Scientist: The target is the bacterial diversity-generating retroelement protein Avd: MSNKEIKIIPVLYDLILWYSPKISQYPKKFKYTIGDRITNSMLEILETVIEAKYSSDQKSDFLRKANLHLEKLRFLVRLSKDLQCISIKSFEYAANKINEIGRMIGGWEKYSRQKENGQKI

The starting nanobody is: EVQLVESGGGLVQAGDSLRLSCTASGRTDLTGTMAWFRQAPGKEREFVSVIDLEDGETDYADSVRGRFSISADSAKNTVYLQMNSLKPEDTAVYYCAVDENPFYTPTSDEEEYDHWGQGTQVTVSS

Structure prediction before any mutation:
Amino acid sequence: MSNKEIKIIPVLYDLILWYSPKISQYPKKFKYTIGDRITNSMLEILETVIEAKYSSDQKSDFLRKANLHLEKLRFLVRLSKDLQCISIKSFEYAANKINEIGRMIGGWEKYSRQKENGQKI
Amino acid sequence: EVQLVESGGGLVQAGDSLRLSCTASGRTDLTGTMAWFRQAPGKEREFVSVIDLEDGETDYADSVRGRFSISADSAKNTVYLQMNSLKPEDTAVYYCAVDENPFYTPTSDEEEYDHWGQGTQVTVSS
């Protein structure tokens, strides 16, 4: 087990902490539908990145899975803005953080694939 | 395999400055984290400084903070340690080390570094 911290985890954890109160403010008709889906997506990304951290030979597979959850999150956050569940300013902040996390996941996936003999046959 | 070569060590007087270099060669560009460690005779190796090659973040042991400065020149695959206001207590063999994984944060834990140089001697006389 590495003693280093994964750079993605603090950024994602802070996004979860920042976003969760926003969901509490969603209109009731969206809170337990779209809001719950956002919460689940953020937790899935976090859990999958943690699995990648501890995988010895399947990091790239876990990171691809995390990236798919991130794409789902991106859409749900935009939908929340379009349904006026969050302000445009909150949407822009969240979108910027999602993009930052996406660059980290994508870069780490590529790096891990190379180390795992990720050259395609 | 990356190979690290330290240079710039020598004998100096207390209060002097010295600049160490660590040049990487081999099959990959420098990525991730580079650190300086030092070992005085009869003591355990200790952390000196670290730089994150991806974003330029640096950190220092308290004993050198404000006197030492770490920097990198990616075009030359080289990391520098500028050592100012040297003290006899700074006498040691200085090692550079690298962890090439750019997705982890810098660490002062020597066990996390995979590749090490052979070291360069710095001697500071009174």

Colleague: All structures and outcomes here are computed predictions, untested by experiment.

Scientist: Numbering each chain sequentially, what does p.Thr105Ser + p.Thr107Pro do in the binder's CDR3? Thr105 hydrogen-bonds to the backbone of target Glu5, and Thr107 rests against target Lys4.

Colleague: The modelled interface deteriorates, leaving no reliable binding arrangement. Serine lacks threonine's methyl and proline constrains the backbone, so either might unsettle the loop.

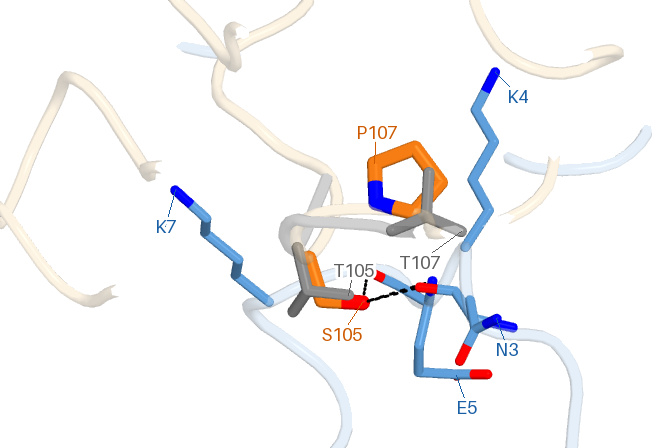
Edits p.Thr105Ser + p.Thr107Pro near target Lys4 and Glu5, with old side chains gray, new ones orange and target residues blue. The close-ups each come from a single predicted structure, whose polar contacts are dashed; some don't hold up in repeat predictions, and the text doesn't count them.

Scientist: And p.Asp52Glu + p.Glu54Val + p.Phe103Ile + p.Thr107Leu? In CDR2, Asp52 forms a salt bridge with target Lys7, which Glu54 grazes. Phe103 lies against target Gly107, Trp108 and Tyr111, and Thr107 against Lys4.

Colleague: Predicted affinity falls, and placement becomes uncertain. Losing the aromatic ring may matter, but the edits cannot be separated.

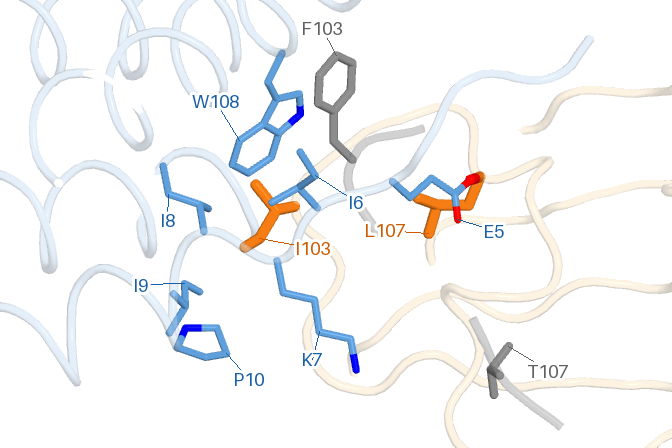
Edits p.Phe103Ile + p.Thr107Leu with target Ile6, Lys7 and Trp108.

Scientist: What about p.Tyr104Gln alone? The tyrosine contacts target Lys4, Glu5 and Ile6.

Colleague: It is predicted to be damaging, with no dependable pose. Polar glutamine probably covers Ile6 and the lysine's carbon chain poorly.

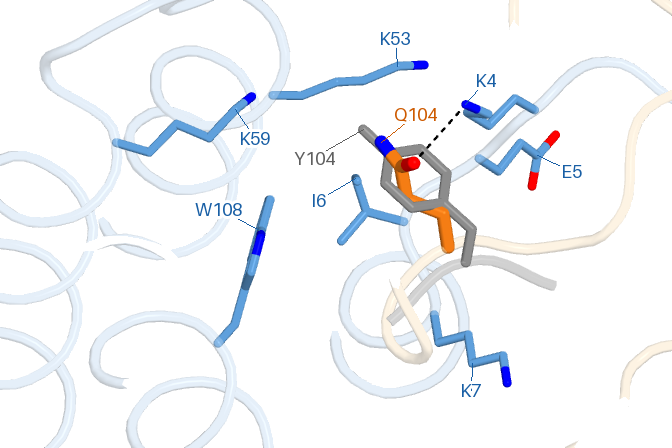
Edit p.Tyr104Gln beside target Lys4, Glu5 and Ile6.

Scientist: Next is p.Asp52Glu + p.Asp99Gly. These aspartates pair with target Lys7 and Lys4, respectively.

Colleague: The modelled interface deteriorates and the docking is unclear. Glycine removes a charge and glutamate extends one, so either salt bridge could suffer.

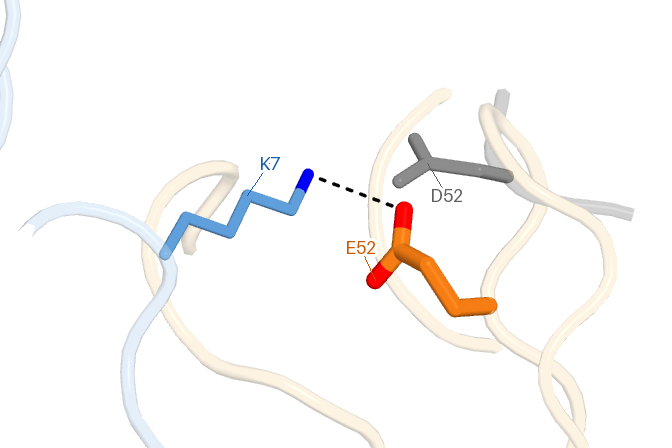
Edit p.Asp52Glu beside target Lys7.

Scientist: How about p.Tyr104Leu + p.Glu112Asp? Tyr104 covers target Lys4 to Ile6, while Glu112 hydrogen-bonds to target Ser2 and Asn3 and touches Lys4.

Colleague: The pair is predicted to be tolerated, with little change, so the template stays. Leu104 meets target Lys4, Ile6 and Trp108, suggesting that hydrophobic bulk suffices there. Asp112 keeps Ser2 and Lys4 but loses Asn3.

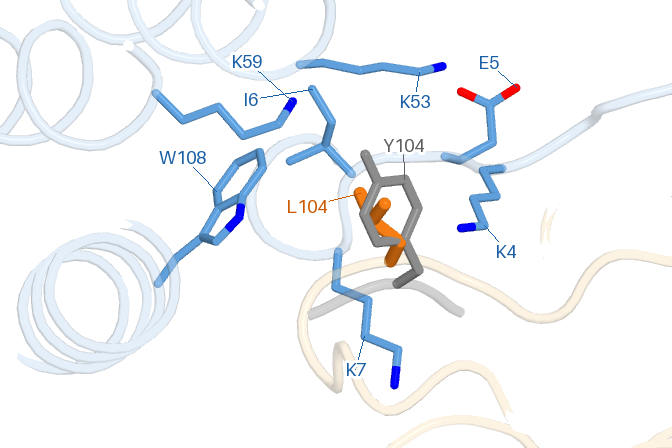
Edit p.Tyr104Leu among target Lys4, Ile6 and Trp108.

Scientist: And p.Asn101Tyr + p.Tyr104Leu? Asn101 leans on target Tyr111, and Tyr104 on the same stretch as before.

Colleague: Predicted affinity falls, without a trustworthy pose. Leucine was accommodated earlier, so crowding by Tyr101 is plausible, though unproven.

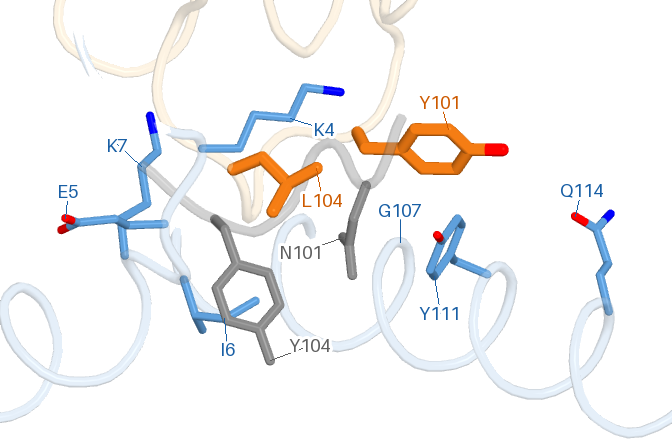
Edits p.Asn101Tyr + p.Tyr104Leu near target Ile6 and Tyr111.

Scientist: What of p.Asp99Thr + p.Thr105Ala? Asp99 pairs with target Lys4, and Thr105 bonds to target Glu5.

Colleague: This variant is predicted to be damaging, and its position is unresolved. It removes both a charge and a hydroxyl, and either loss could be responsible.

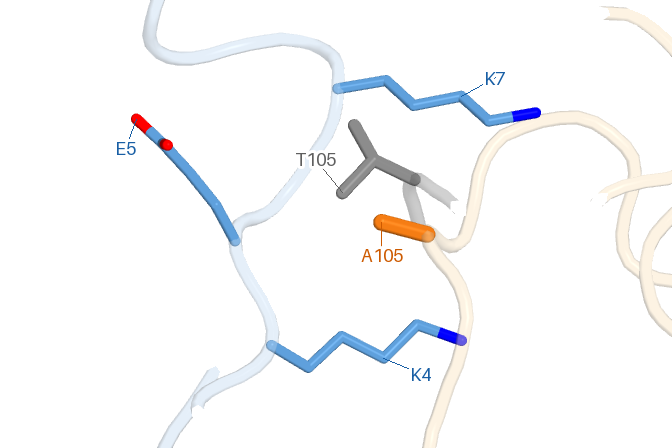
Edit p.Thr105Ala near target Lys4, Glu5 and Lys7.

Scientist: Then p.Thr105Asn alone, at that same contact with target Glu5?

Colleague: The modelled interface deteriorates, with no convincing fit. Polarity alone seems insufficient: threonine's branched shape may hold its hydroxyl toward the target backbone.

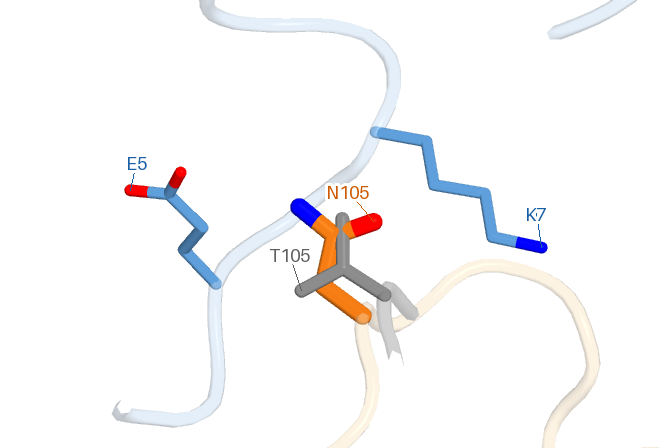
Edit p.Thr105Asn beside target Glu5 and Lys7.

Scientist: Consider p.Phe103Leu + p.Thr107Ile. Phe103 meets target Gly107, Trp108 and Tyr111, and Thr107 meets target Lys4.

Colleague: Predicted affinity falls and no arrangement is credible. A flat ring may suit that helix surface better than leucine, or isoleucine may crowd Lys4.

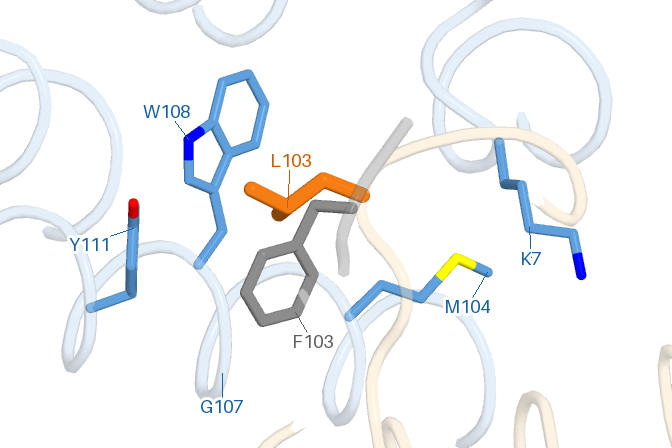
Edit p.Phe103Leu facing target Gly107, Trp108 and Tyr111.

Scientist: And p.Phe103Leu + p.Tyr104Gly? These rings contact the target's helix and N-terminal stretch, respectively.

Colleague: The combination is predicted to be damaging, leaving the pose in doubt. It probably sacrifices too much nonpolar surface, and glycine may loosen the loop.

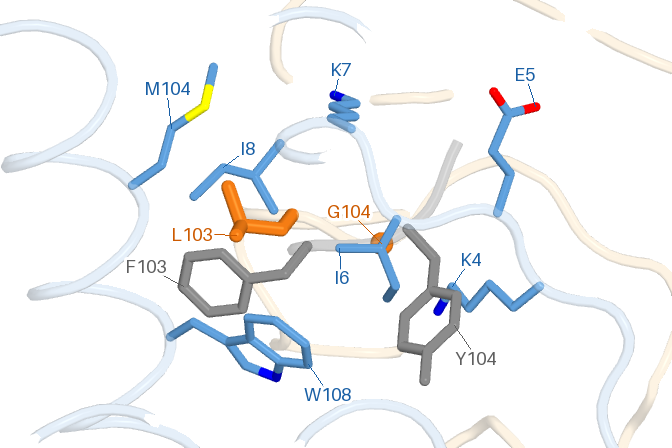
Edits p.Phe103Leu + p.Tyr104Gly near target Ile6 and Trp108.

Scientist: What happens with p.Asn101Asp + p.Asp109Asn? Asn101 touches target Tyr111, and Asp109 hydrogen-bonds to target Asn3.

Colleague: The modelled interface improves, and this becomes the template. Both contacts persist, and binder Thr107 gains a hydrogen bond to the backbone of target Ser2. Moving the negative charge may help, but the contacts don't show which edit matters.

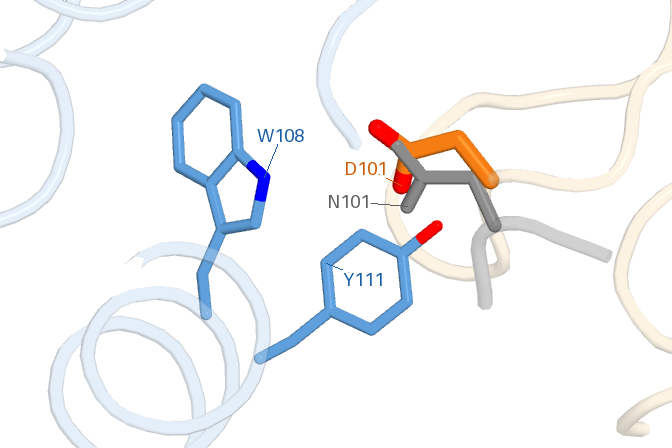
Edit p.Asn101Asp beside target Trp108 and Tyr111.

Scientist: Now p.Thr107Ala? The threonine bonds to the backbone of target Ser2 and Lys4 and sits against Asn3 and Lys4.

Colleague: It is predicted to be advantageous and is carried forward. Alanine still nestles against Asn3 and Lys4, while binder Asn109 gains a backbone hydrogen bond with Ser2. A smaller side chain may let the chains settle together, outweighing the lost hydroxyl.

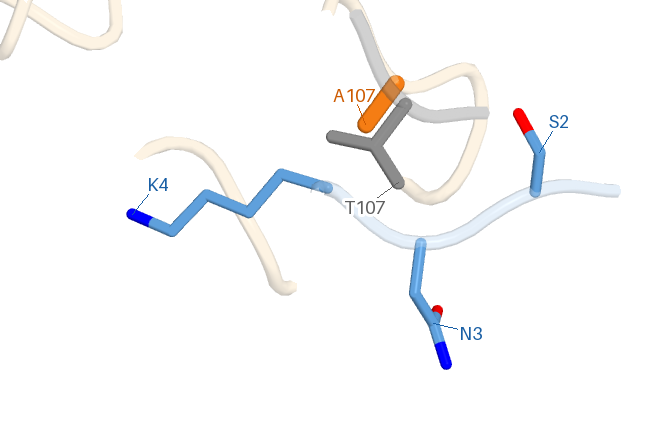
Edit p.Thr107Ala with target Ser2, Asn3 and Lys4.

Scientist: How does p.Asp101Glu + p.Glu112Thr fare? Asp101 now hydrogen-bonds to target Trp108 and touches Tyr111. Glu112 lies along target Asn3 and Lys4, bonding to the latter's backbone.

Colleague: Predicted affinity falls sharply, and no reliable pose remains. Side-chain reach may be critical, since glutamate could overshoot at 101 and threonine fall short at 112.

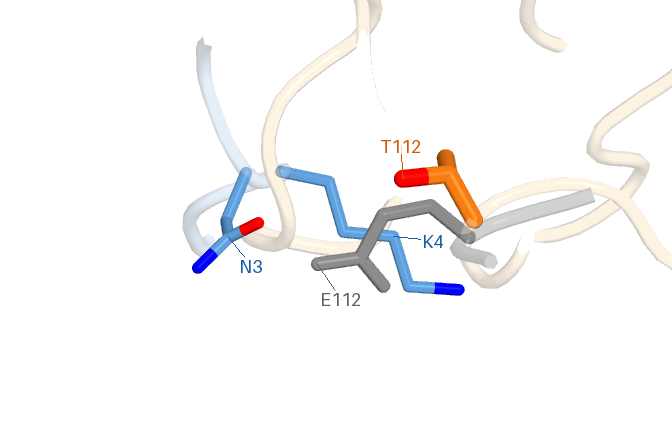
Edit p.Glu112Thr near target Asn3 and Lys4, with the variant laid onto the earlier design's pose.

Scientist: And p.Phe103Tyr + p.Pro106Ile? Phe103 lies on the target helix and shares a backbone bond with target Lys7. Pro106 only brushes target Ser2 and Asn3.

Colleague: The modelled interface improves, giving a new template. Tyr103 keeps those contacts and adds a hydrogen bond to the backbone of target Gly107, while Ile106 stays peripheral. The hydroxyl may contribute, but so might replacing a rigid proline.

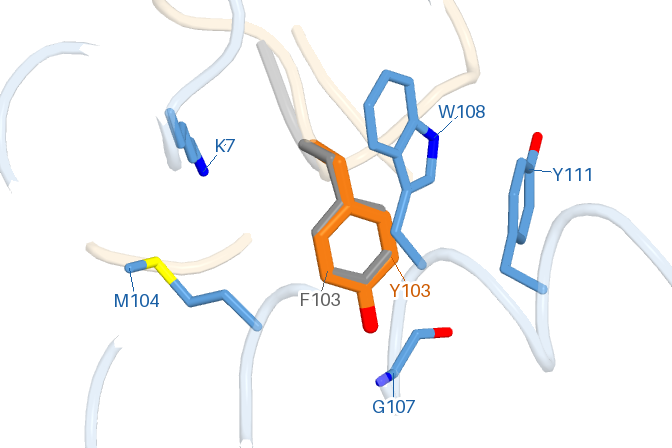
Edit p.Phe103Tyr facing target Gly107, Trp108 and Tyr111.

Scientist: What about p.Asp29Arg + p.Thr33Ser + p.Tyr104Leu + p.Glu111Asn? Tyr104 now touches target Lys4, Glu5, Ile6, Lys53 and Trp108. The others, in CDR1 and CDR3, make no lasting contact.

Colleague: Predicted affinity rises, and all four edits join the template. Ser33 hydrogen-bonds to target Lys4, which also gains contacts with binder Thr105 and Tyr113. Leu104 meets Lys4, Ile6 and Trp108, while Arg29 and Asn111 stay unengaged. Binder Tyr103 reaches target Met104 but loses Tyr111 and its Gly107 bond, and Thr105 loses a contact with target Lys7. Better enclosure of Lys4 may explain the gain, though no edit is isolated.

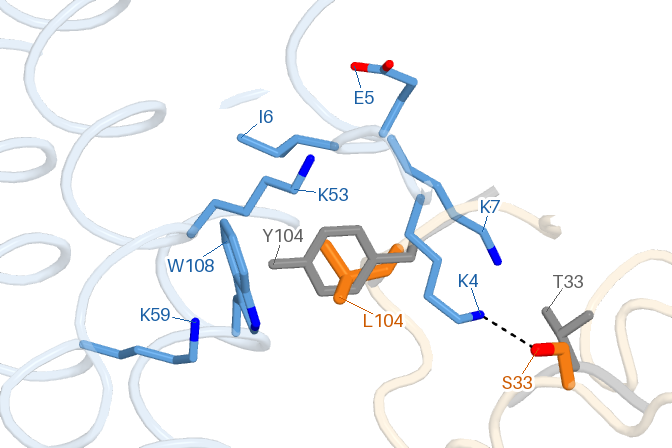
Edits p.Thr33Ser + p.Tyr104Leu around target Lys4, Ile6 and Trp108.

Scientist: Take p.Thr105Tyr + p.Ser108Ala + p.Asn109Asp + p.Glu112Asp. Thr105 bonds to target Lys4 and Glu5, Ser108 to Ser2, Asn109 to Ser2 and Asn3, and Glu112 to Lys4.

Colleague: The modelled interface deteriorates markedly. Tyr105 spreads over target Glu5, Ile6, Lys7 and Pro10, but of its hydrogen bonds keeps only the backbone pairing with Glu5. Ala108 disengages, Asp109 just skims Asn3, and Asp112 shifts its bonds to Ser2 and Asn3. Extra surface apparently cannot replace the hydrogen-bond network.

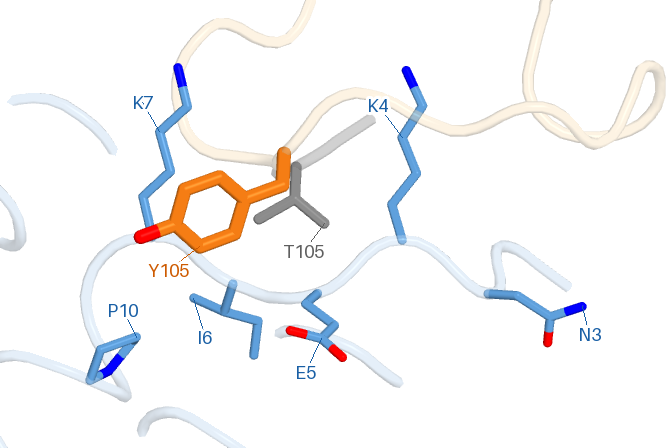
Edit p.Thr105Tyr along target Glu5, Ile6, Lys7 and Pro10.

Scientist: And p.Glu57Asp + p.Ile106Thr + p.Glu112Asp + p.Asp114Glu? Glu57 has no stable contact, Ile106 grazes target Asn3 and Lys4, Glu112 bonds to Lys4's backbone, and Asp114 brushes target Lys115.

Colleague: This is predicted to be severely damaging. Glu114 gains a salt bridge with Lys115, Thr106 touches Lys4, binder Asn109 bonds to target Met1, and Asp57 stays unengaged. However, Asp112 again shifts toward target Ser2, and binder Ser33 and Thr105 lose their bonds to Lys4. That disruption probably outweighs the gains, though Asp112 was tolerated in an earlier combination and cannot take sole blame.

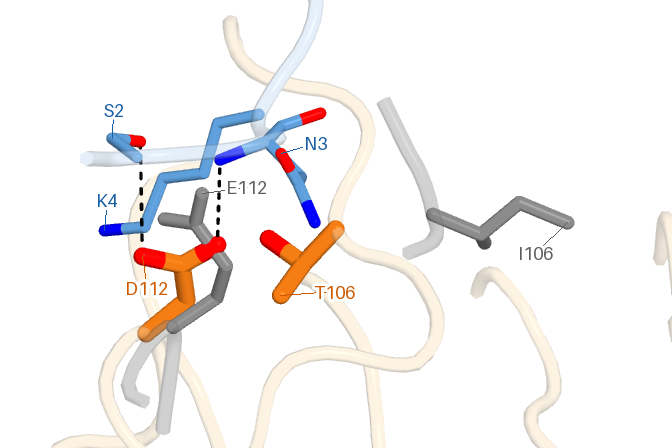
Edits p.Ile106Thr + p.Glu112Asp near target Ser2, Asn3 and Lys4.

Scientist: Which design is best overall?

Colleague: The template that gained Ser33 and Leu104, whose modelled interface is confident and far better than the start's: EVQLVESGGGLVQAGDSLRLSCTASGRTRLTGSMAWFRQAPGKEREFVSVIDLEDGETDYADSVRGRFSISADSAKNTVYLQMNSLKPEDTAVYYCAVDEDPYLTIASNENEYDHWGQGTQVTVSS

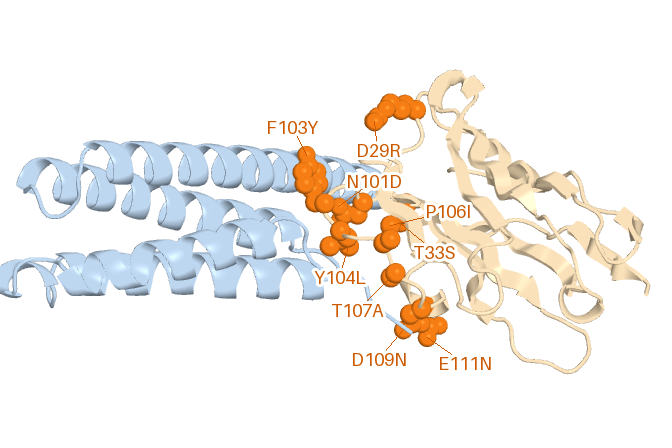
The whole final complex, with the target pale blue, the binder pale orange and side chains differing from the start as orange spheres.

Scientist: So what does this target want from a binder?

Colleague: The predictions favor a CDR3 that follows the backbone of target Met1 to Lys7 while covering the helix around Trp108. On the binder, that means threonine at 105, small alanine at 107, and hydrogen-bonding Ser108 and Asn109. Asp52 and Asp99 pair with target Lys7 and Lys4, and Ser33 and Glu112 also hold Lys4. Facing the helix, the predictions favor short, polar Asp101, an aromatic ring at 103 and hydrophobic bulk at 104, although many of these preferences come from combined edits. They argue against glutamine at 104, replacing Thr105, enlarging 101 or 107, and trading the bonds around target Ser2 and Lys4 for peripheral contacts.